# Side-chain changes in a minibinder for a phosphopantetheine-binding protein

The target is a phosphopantetheine-binding protein from Shewanella baltica, or possibly one domain of it.

Target sequence: DRRALPAPLLCSKDEYVGPRNEVEQQLCQIWGSVLGLDRVGIKDNFFRLGGNSISAVRLCAQMEKEFGVFELQSQFYRCSTIESVGVYISDHQSSNQNETIIVF

The starting minibinder, 79 residues long: SDEDDDRFFKSVFRFYAFDMGDQLSDRGKRIFRRAMDTSNGREIYRILRRAYERNPEDFGDDFEDFLDEMEEEMRRRRQ

Predicted complex (target, then binder):
């Protein structure tokens, strides 16, 4: 969201939350690389960090490839934080694997 | 490849419409939808750039910056 909030007041200083698991660690690395930032918190909004439509599409493609998930781009506007993306990835990696195996 | 690039560009336009479409006028939305009916991302860019230049108010304050970013990405990928 590119709407004006006082930066760096609330989102970058007082609310940094680091990665809590390996998926989030990997996402922080990927997002940092795409955005050119040394540190990305899991609650930081991609667009407030300087992302745009071009980088969002590039980022989603990379995350889909890296984690073997699909349709992340179509959900990204609802999942514009690493925390939300991480939940999506966990739900679609584990569920898809289990459902496939459960054929018998 | 040229097909992979055009799919990428079309995806970016689709994402922009979803993210920022509320800033477009009704006429701007119609022009955008018609442009998206083509399969060629570079052609979508040309149509939207022309439409913006004719009636900037149809597309909102951020649209010129978006078009400039798309032009730069298209230039980068041509090489």
């Amino acid at each position: 969201d590119r709407r004006a909030l006082p930066a760096p007041l609330l989102c970058s200083k007082d609310e940094y939350v680091g990665p809590r698991n390996e998926v989030e660690q990997q996402l922080c690395q990927i997002w940092g690389s795409v955005l050119g930032l040394d540190r990305v918190g899991i609650k930081d909004n991609f667009f407030r960090l300087g992302g745009n439509s071009i980088s969002a599409v590039r980022l989603c493609a990379q995350m889909e490839k890296e984690f073997g998930v699909f349709e992340l781009q179509s959900q990204f506007y609802r999942c514009s934080t690493i925390e939300s993306v991480g939940v999506y990835i966990s739900d679609h990696q584990s569920s898809n694997q289990n459902e496939t195996i459960i054929v018998f | 490849s040229d097909e992979d690039d055009d799919r990428f560009f079309k995806s970016v336009f689709r994402f922009y419409a979803f993210d920022m479409g509320d800033q477009l006028s009704d006429r701007g939305k119609r022009i955008f939808r018609r442009a998206m009916d083509t399969s060629n991302g570079r052609e979508i860019y040309r149509i939207l750039r022309r439409a913006y230049e004719r009636n900037p108010e149809d597309f909102g304050d951020d649209f010129e910056d978006f078009l400039d970013e798309m032009e730069e990405e298209m230039r980068r990928r041509r090489q």

The site is largely helical. It combines the target's nonpolar I54, A56 and V57 and aromatic F47, F76 and Y77 with polar residues such as S53 and R58. The binder faces it with helices 1 and 4.

All structures here, and every gain or loss in binding, are computed predictions that no measurement has checked. Each candidate is made from the best design so far, called the baseline, and compared with it. Mutations always refer to the binder.

## Candidate 1

Problem: What does F15A, in helix 1, do?

Solution: Predicted affinity decreases sharply, so the starting design remains the baseline. The F15 ring lies against the target's F47, S53, A56, V57 and F76, whereas the alanine variant cannot be placed reliably. A methyl group probably leaves too much of this largely hydrophobic patch uncovered.

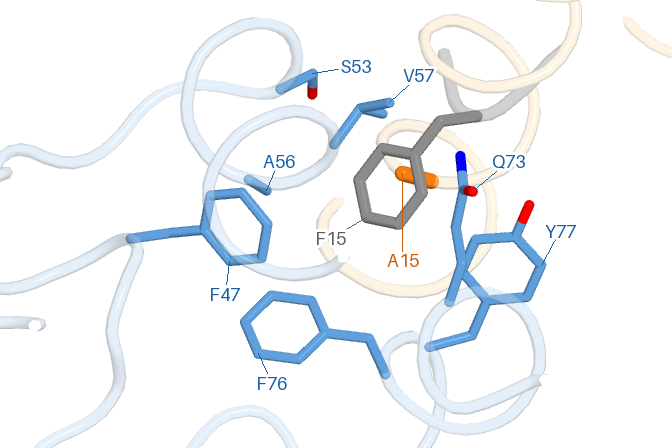
F15A, with the old side chain gray, the new one orange, and target residues including F47, V57 and F76 blue. In every panel, a dashed line is a polar contact in that particular model; some don't hold up in repeat predictions, and the text doesn't count them.

## Candidate 2

Problem: How does F15W+E69F, spanning helices 1 and 4, fare?

Solution: The pair is expected to hurt and is dropped. In the baseline, F15 covers the target patch around F47 and V57, while E69 only grazes the target's N52 and I54. No dependable binding arrangement emerges with the new rings. Crowding is plausible, but neither mutation can be blamed individually.

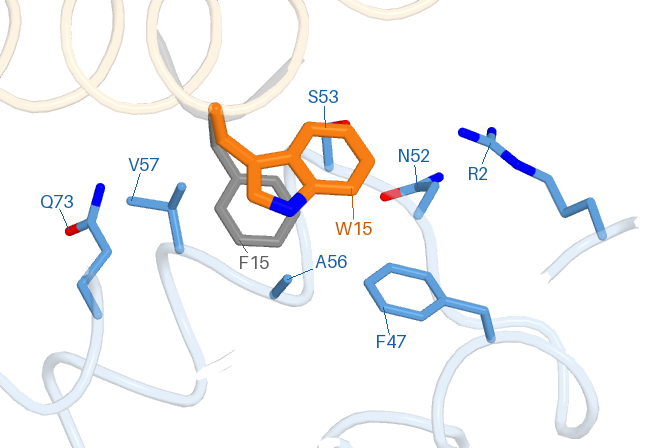
F15W laid onto the earlier design's pose, near target residues including F47, S53 and V57.

## Candidate 3

Problem: What follows from reversing a charge in helix 4 with D65R?

Solution: Predicted affinity increases, and D65R enters the baseline. Neither aspartate nor arginine keeps a consistent contact with the target, so direct contacts do not explain the gain. A longer-range electrostatic effect is one possibility.

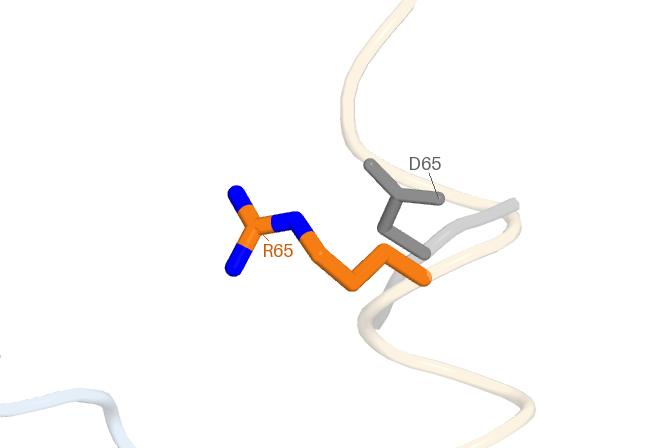
D65R, with no target residue near enough to be drawn.

## Candidate 4

Problem: How does F8D, in helix 1, compare with the baseline?

Solution: The modelled interaction gets weaker, and F8 stays. Phenylalanine rests on the target's V57 and R58. Aspartate still meets V57 and adds a hydrogen bond to the target's Q73, but leaves R58, and the binder's M70 loses contact with the target's I54. The new bond apparently cannot repay the lost packing.

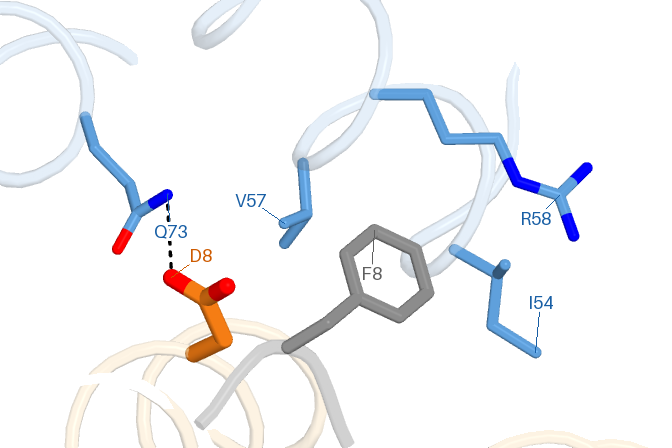
F8D beside the target's I54, V57, R58 and Q73.

## Candidate 5

Problem: What is the effect of D19S, in helix 1?

Solution: By the model, this design is more likely to bind, and it becomes the baseline. Aspartate only brushes the target's F47 and S53, whereas serine settles against the target's Y77. The binder's E69 also gains contact with the target's N52. An uncharged residue probably suits these aromatic surroundings better than a carboxylate, which prefers water.

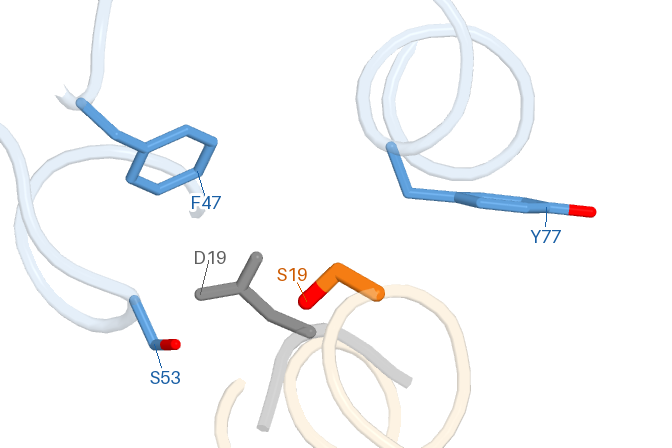
D19S with the target's F47, S53 and Y77.

## Candidate 6

Problem: What happens with V12P+E69Q, in helices 1 and 4?

Solution: The modelled interaction gets much weaker, and neither mutation is kept. V12 normally sits on the target's S53, I54 and V57, and E69 on its N52, but the variant's placement is uncertain. Proline may distort helix 1, since it lacks the backbone hydrogen that helical bonding uses, although its effect is not separated from that of E69Q.

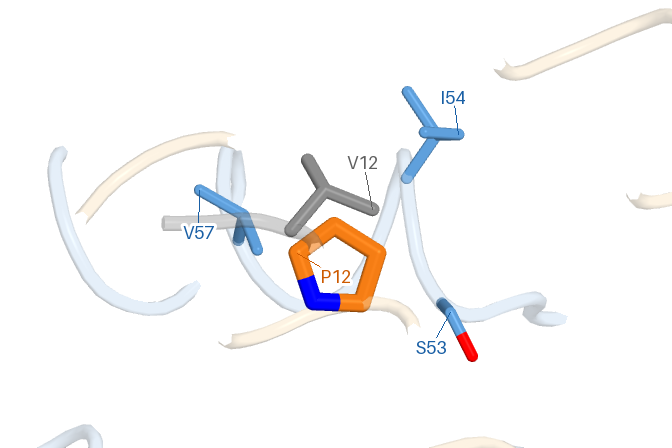
V12P near the target's S53, I54 and V57.

## Candidate 7

Problem: Does F15H+M70L, in helices 1 and 4, change the prediction?

Solution: Predicted affinity falls steeply, so the baseline stands. F15 reaches the target's F47, S53, A56, V57, Q73, F76 and Y77, of which histidine retains only S53 and V57. Leucine at binder position 70 touches the target's I54, as methionine does. The contacts point toward the smaller, more polar histidine as the cause, though M70L may contribute.

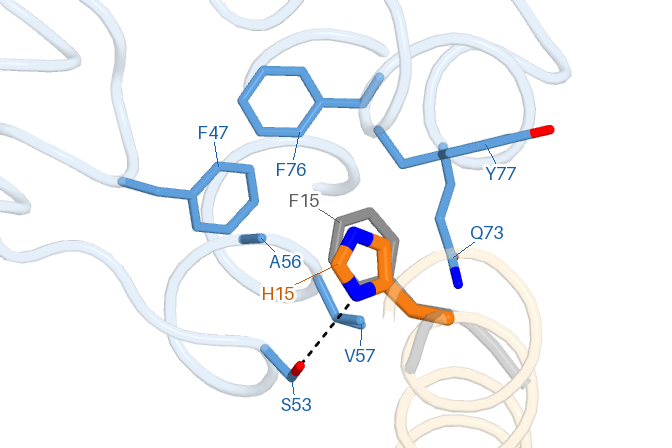
F15H among target residues including F47, S53, V57 and F76.

## Candidate 8

Problem: What comes of shortening a helix 4 side chain with M70A?

Solution: This mutation is expected to hurt, and M70 is retained. Methionine lies against the target's I54, which alanine scarcely reaches. The binder's V12 also loses the target's S53. The binder's R77 is no longer close to the like-charged target R58, but the lost packing seems to outweigh any relief.

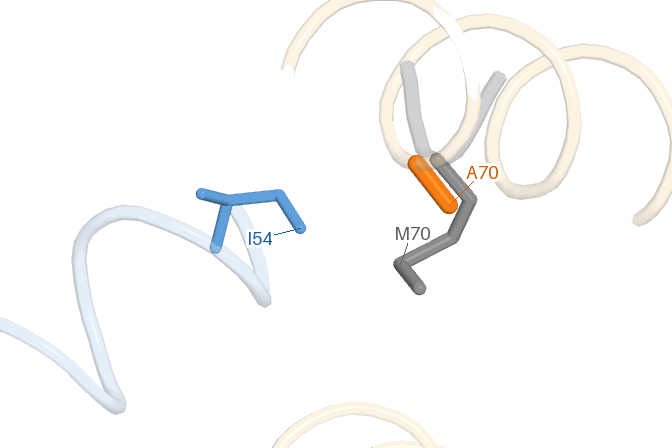
M70A next to the target's I54.

## Candidate 9

Problem: How does F8I, exchanging one hydrophobic residue for another in helix 1, fare?

Solution: The design is far less likely to bind, by the model, and is set aside. In this baseline F8 contacts the target's I54 and V57, while isoleucine yields no trustworthy pose. Taken with F8D, this suggests that the ring's shape and reach matter, beyond simply being hydrophobic.

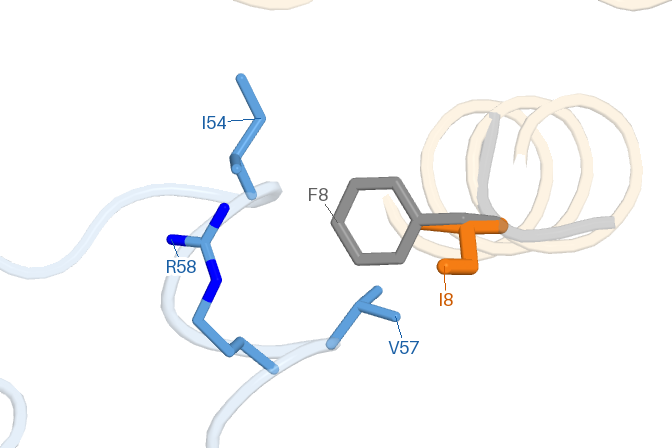
F8I laid onto the earlier design's pose, with the target's I54, V57 and R58.

## Candidate 10

Problem: What does E73W, in helix 4, do?

Solution: Predicted affinity decreases greatly, and E73 stays. Glutamate leans on the target's I54 and forms a salt bridge with its R58. With tryptophan, the model cannot settle on a complex. The bulky neutral ring cannot supply that charge pairing and may also fit poorly.

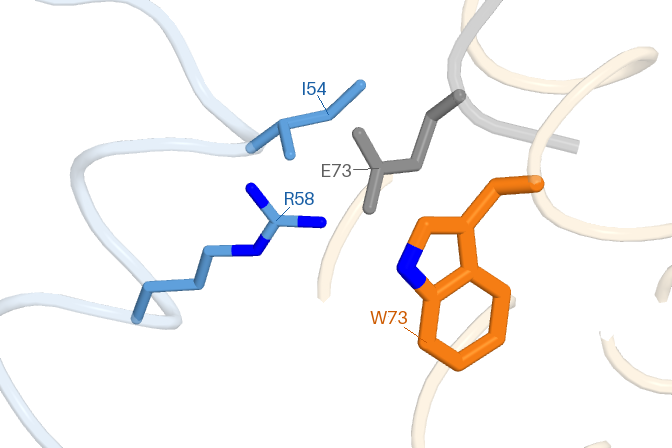
E73W beside the target's I54 and R58.

## Candidate 11

Problem: What is the result of E69W, one turn earlier in helix 4?

Solution: The modelled interaction weakens, leaving the baseline unchanged. Glutamate contacts N52 in a target loop, whereas tryptophan meets the target's Y77 and R78, with the binder in a different pose. Those new contacts belong to another arrangement, so they cannot be read as additions to the existing interface.

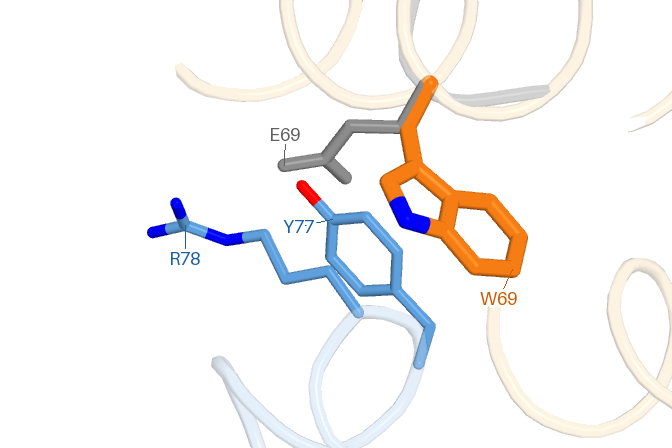
E69W with the target's Y77 and R78, the old binder laid onto the new pose.

## Candidate 12

Problem: How does E69L, at the same position, compare with the baseline?

Solution: Predicted affinity decreases, so E69 remains. Leucine touches the target's N52 just as glutamate does, and no lost contact explains the result. Together with E69W, it suggests that the asparagine's amide favors a polar neighbor able to accept a hydrogen bond.

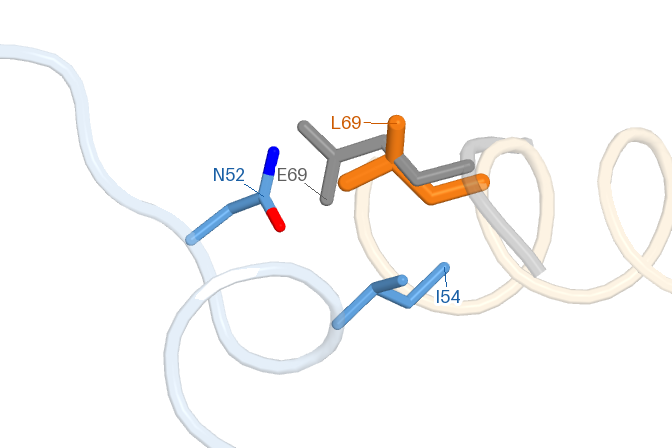
E69L near the target's N52 and I54.

## Candidate 13

Problem: What follows from E73M, in helix 4?

Solution: It is expected to hurt considerably and is discarded. Methionine preserves the contact with the target's I54 but gives up the salt bridge to its R58. Since even a flexible side chain of similar length fares so poorly, the negative charge is probably what matters here.

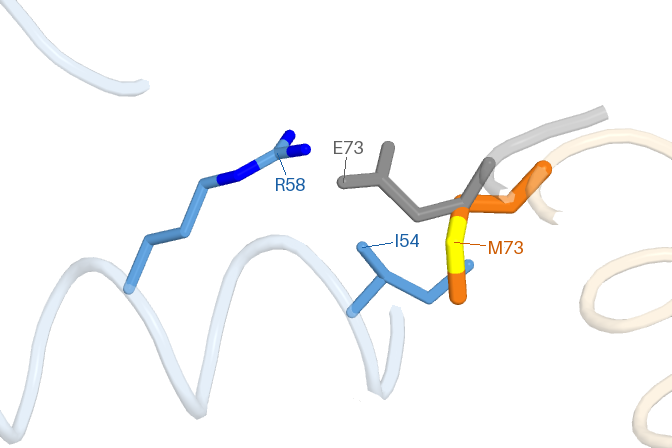
E73M with the target's I54 and R58.

## Candidate 14

Problem: What happens when V12Y enlarges a helix 1 side chain?

Solution: The model makes binding much less likely, and V12 is kept. Valine contacts the target's S53, I54 and V57, while tyrosine loses V57 and the binder shifts. The binder's F18 picks up the target's S74, but its F15 and M70 part from the target's F47 and I54, respectively. The ring appears too large for this spot.

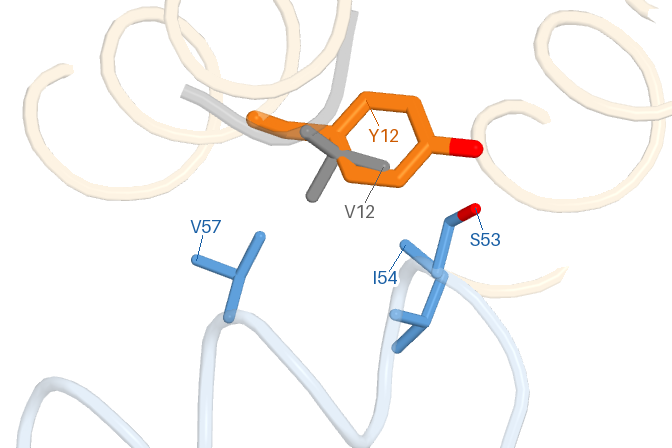
V12Y beside the target's S53, I54 and V57.

## Candidate 15

Problem: How does S11N+R65D, in helices 1 and 4, fare?

Solution: The modelled interaction gets weaker, and both mutations are dropped. Serine and asparagine at position 11 make the same backbone hydrogen bond to the target's Q73, and position 65 has no lasting target contact either way. The contacts offer no explanation. Undoing the favorable D65R is a plausible cause, but S11N is not tested alone.

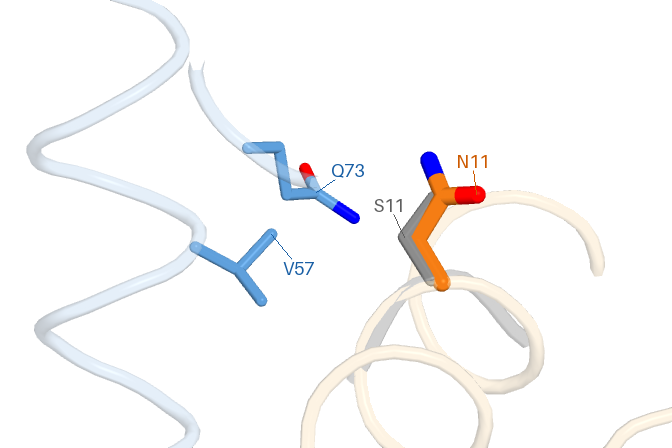
S11N near the target's V57 and Q73.

## Candidate 16

Problem: What is the effect of F18L+S19L, at adjacent positions in helix 1?

Solution: The pair is expected to help, and both mutations join the baseline. L18 keeps the contact that phenylalanine makes with the target's Y77. At position 19, serine's contact with that tyrosine gives way to leucine resting on the target's F47. Nonpolar cover for both aromatics may explain the gain, though neither mutation can take sole credit.

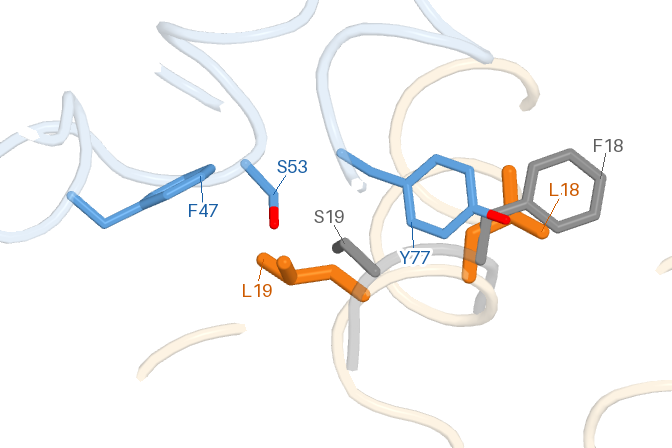
F18L+S19L with the target's F47, S53 and Y77.

## Candidate 17

Problem: What comes of E69S+E73D, both in helix 4?

Solution: Predicted affinity drops sharply, and the baseline holds. E69 touches the target's N52, and E73 engages its I54 and R58, but the variant has no reliable placement. Aspartate keeps the charge yet may be too short to pair well with the arginine. The accompanying E69S leaves that reading uncertain.

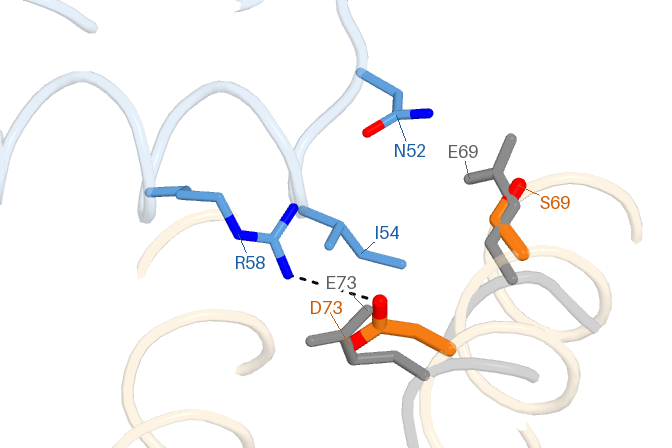
E69S+E73D near the target's N52, I54 and R58.

## Candidate 18

Problem: What does Y16H, in helix 1, do?

Solution: The modelled interaction gets stronger, and Y16H is carried forward. Tyrosine makes only glancing contact with the target's S53, whereas histidine sits against it and forms a hydrogen bond. The smaller ring probably brings a polar atom to a suitable distance from the serine.

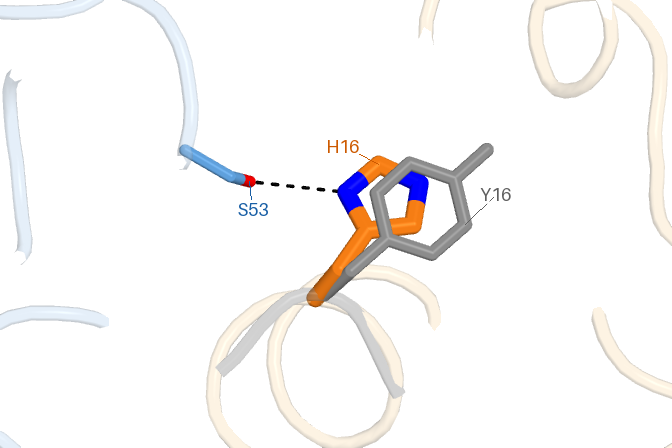
Y16H beside the target's S53.

## What the predictions favor

The best design overall is candidate 18, which carries Y16H+F18L+D19L+D65R relative to the start. Its predicted binding is far better than the starting design's, and its interface is modelled with confidence.

Final sequence: SDEDDDRFFKSVFRFHALLMGDQLSDRGKRIFRRAMDTSNGREIYRILRRAYERNPEDFGDDFERFLDEMEEEMRRRRQ

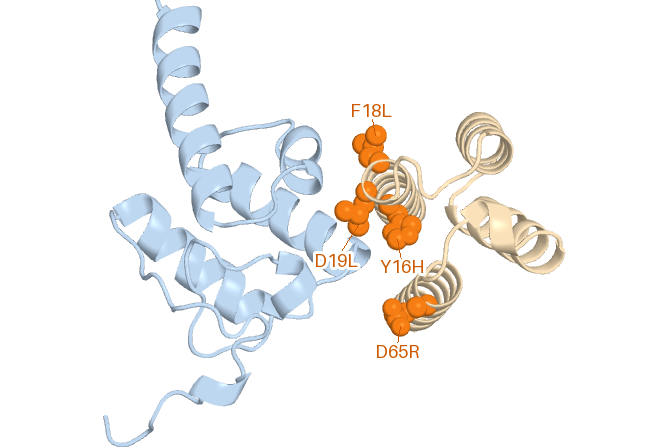
The whole final complex, with the target pale blue, the binder pale orange and side chains that differ from the start as orange spheres.

On binder helix 1, the predictions favor a closely fitted hydrophobic face. Phenylalanine at 8 and a compact valine at 12 cover the target's I54 and V57, while phenylalanine at 15 spans the patch that includes its F47, F76 and Y77. Leucines at 18 and 19, favored as a pair, cover the target's aromatics, and histidine at 16 offers its S53 a hydrogen bond.

On helix 4, they favor methionine at 70 against the target's I54, glutamate at 73 paired with its R58, and glutamate at 69, which hydrogen-bonds to its N52 in the final model. The binder's F66 also touches the target's S53 but is untested. Arginine is preferred to aspartate at 65, for reasons the contacts do not reveal.

The predictions argue against replacing the rings at binder positions 8 and 15, adding bulk at 12, leaving an acid at 19, trimming 70 to alanine, or trading the glutamates at 69 and 73 for hydrophobic residues.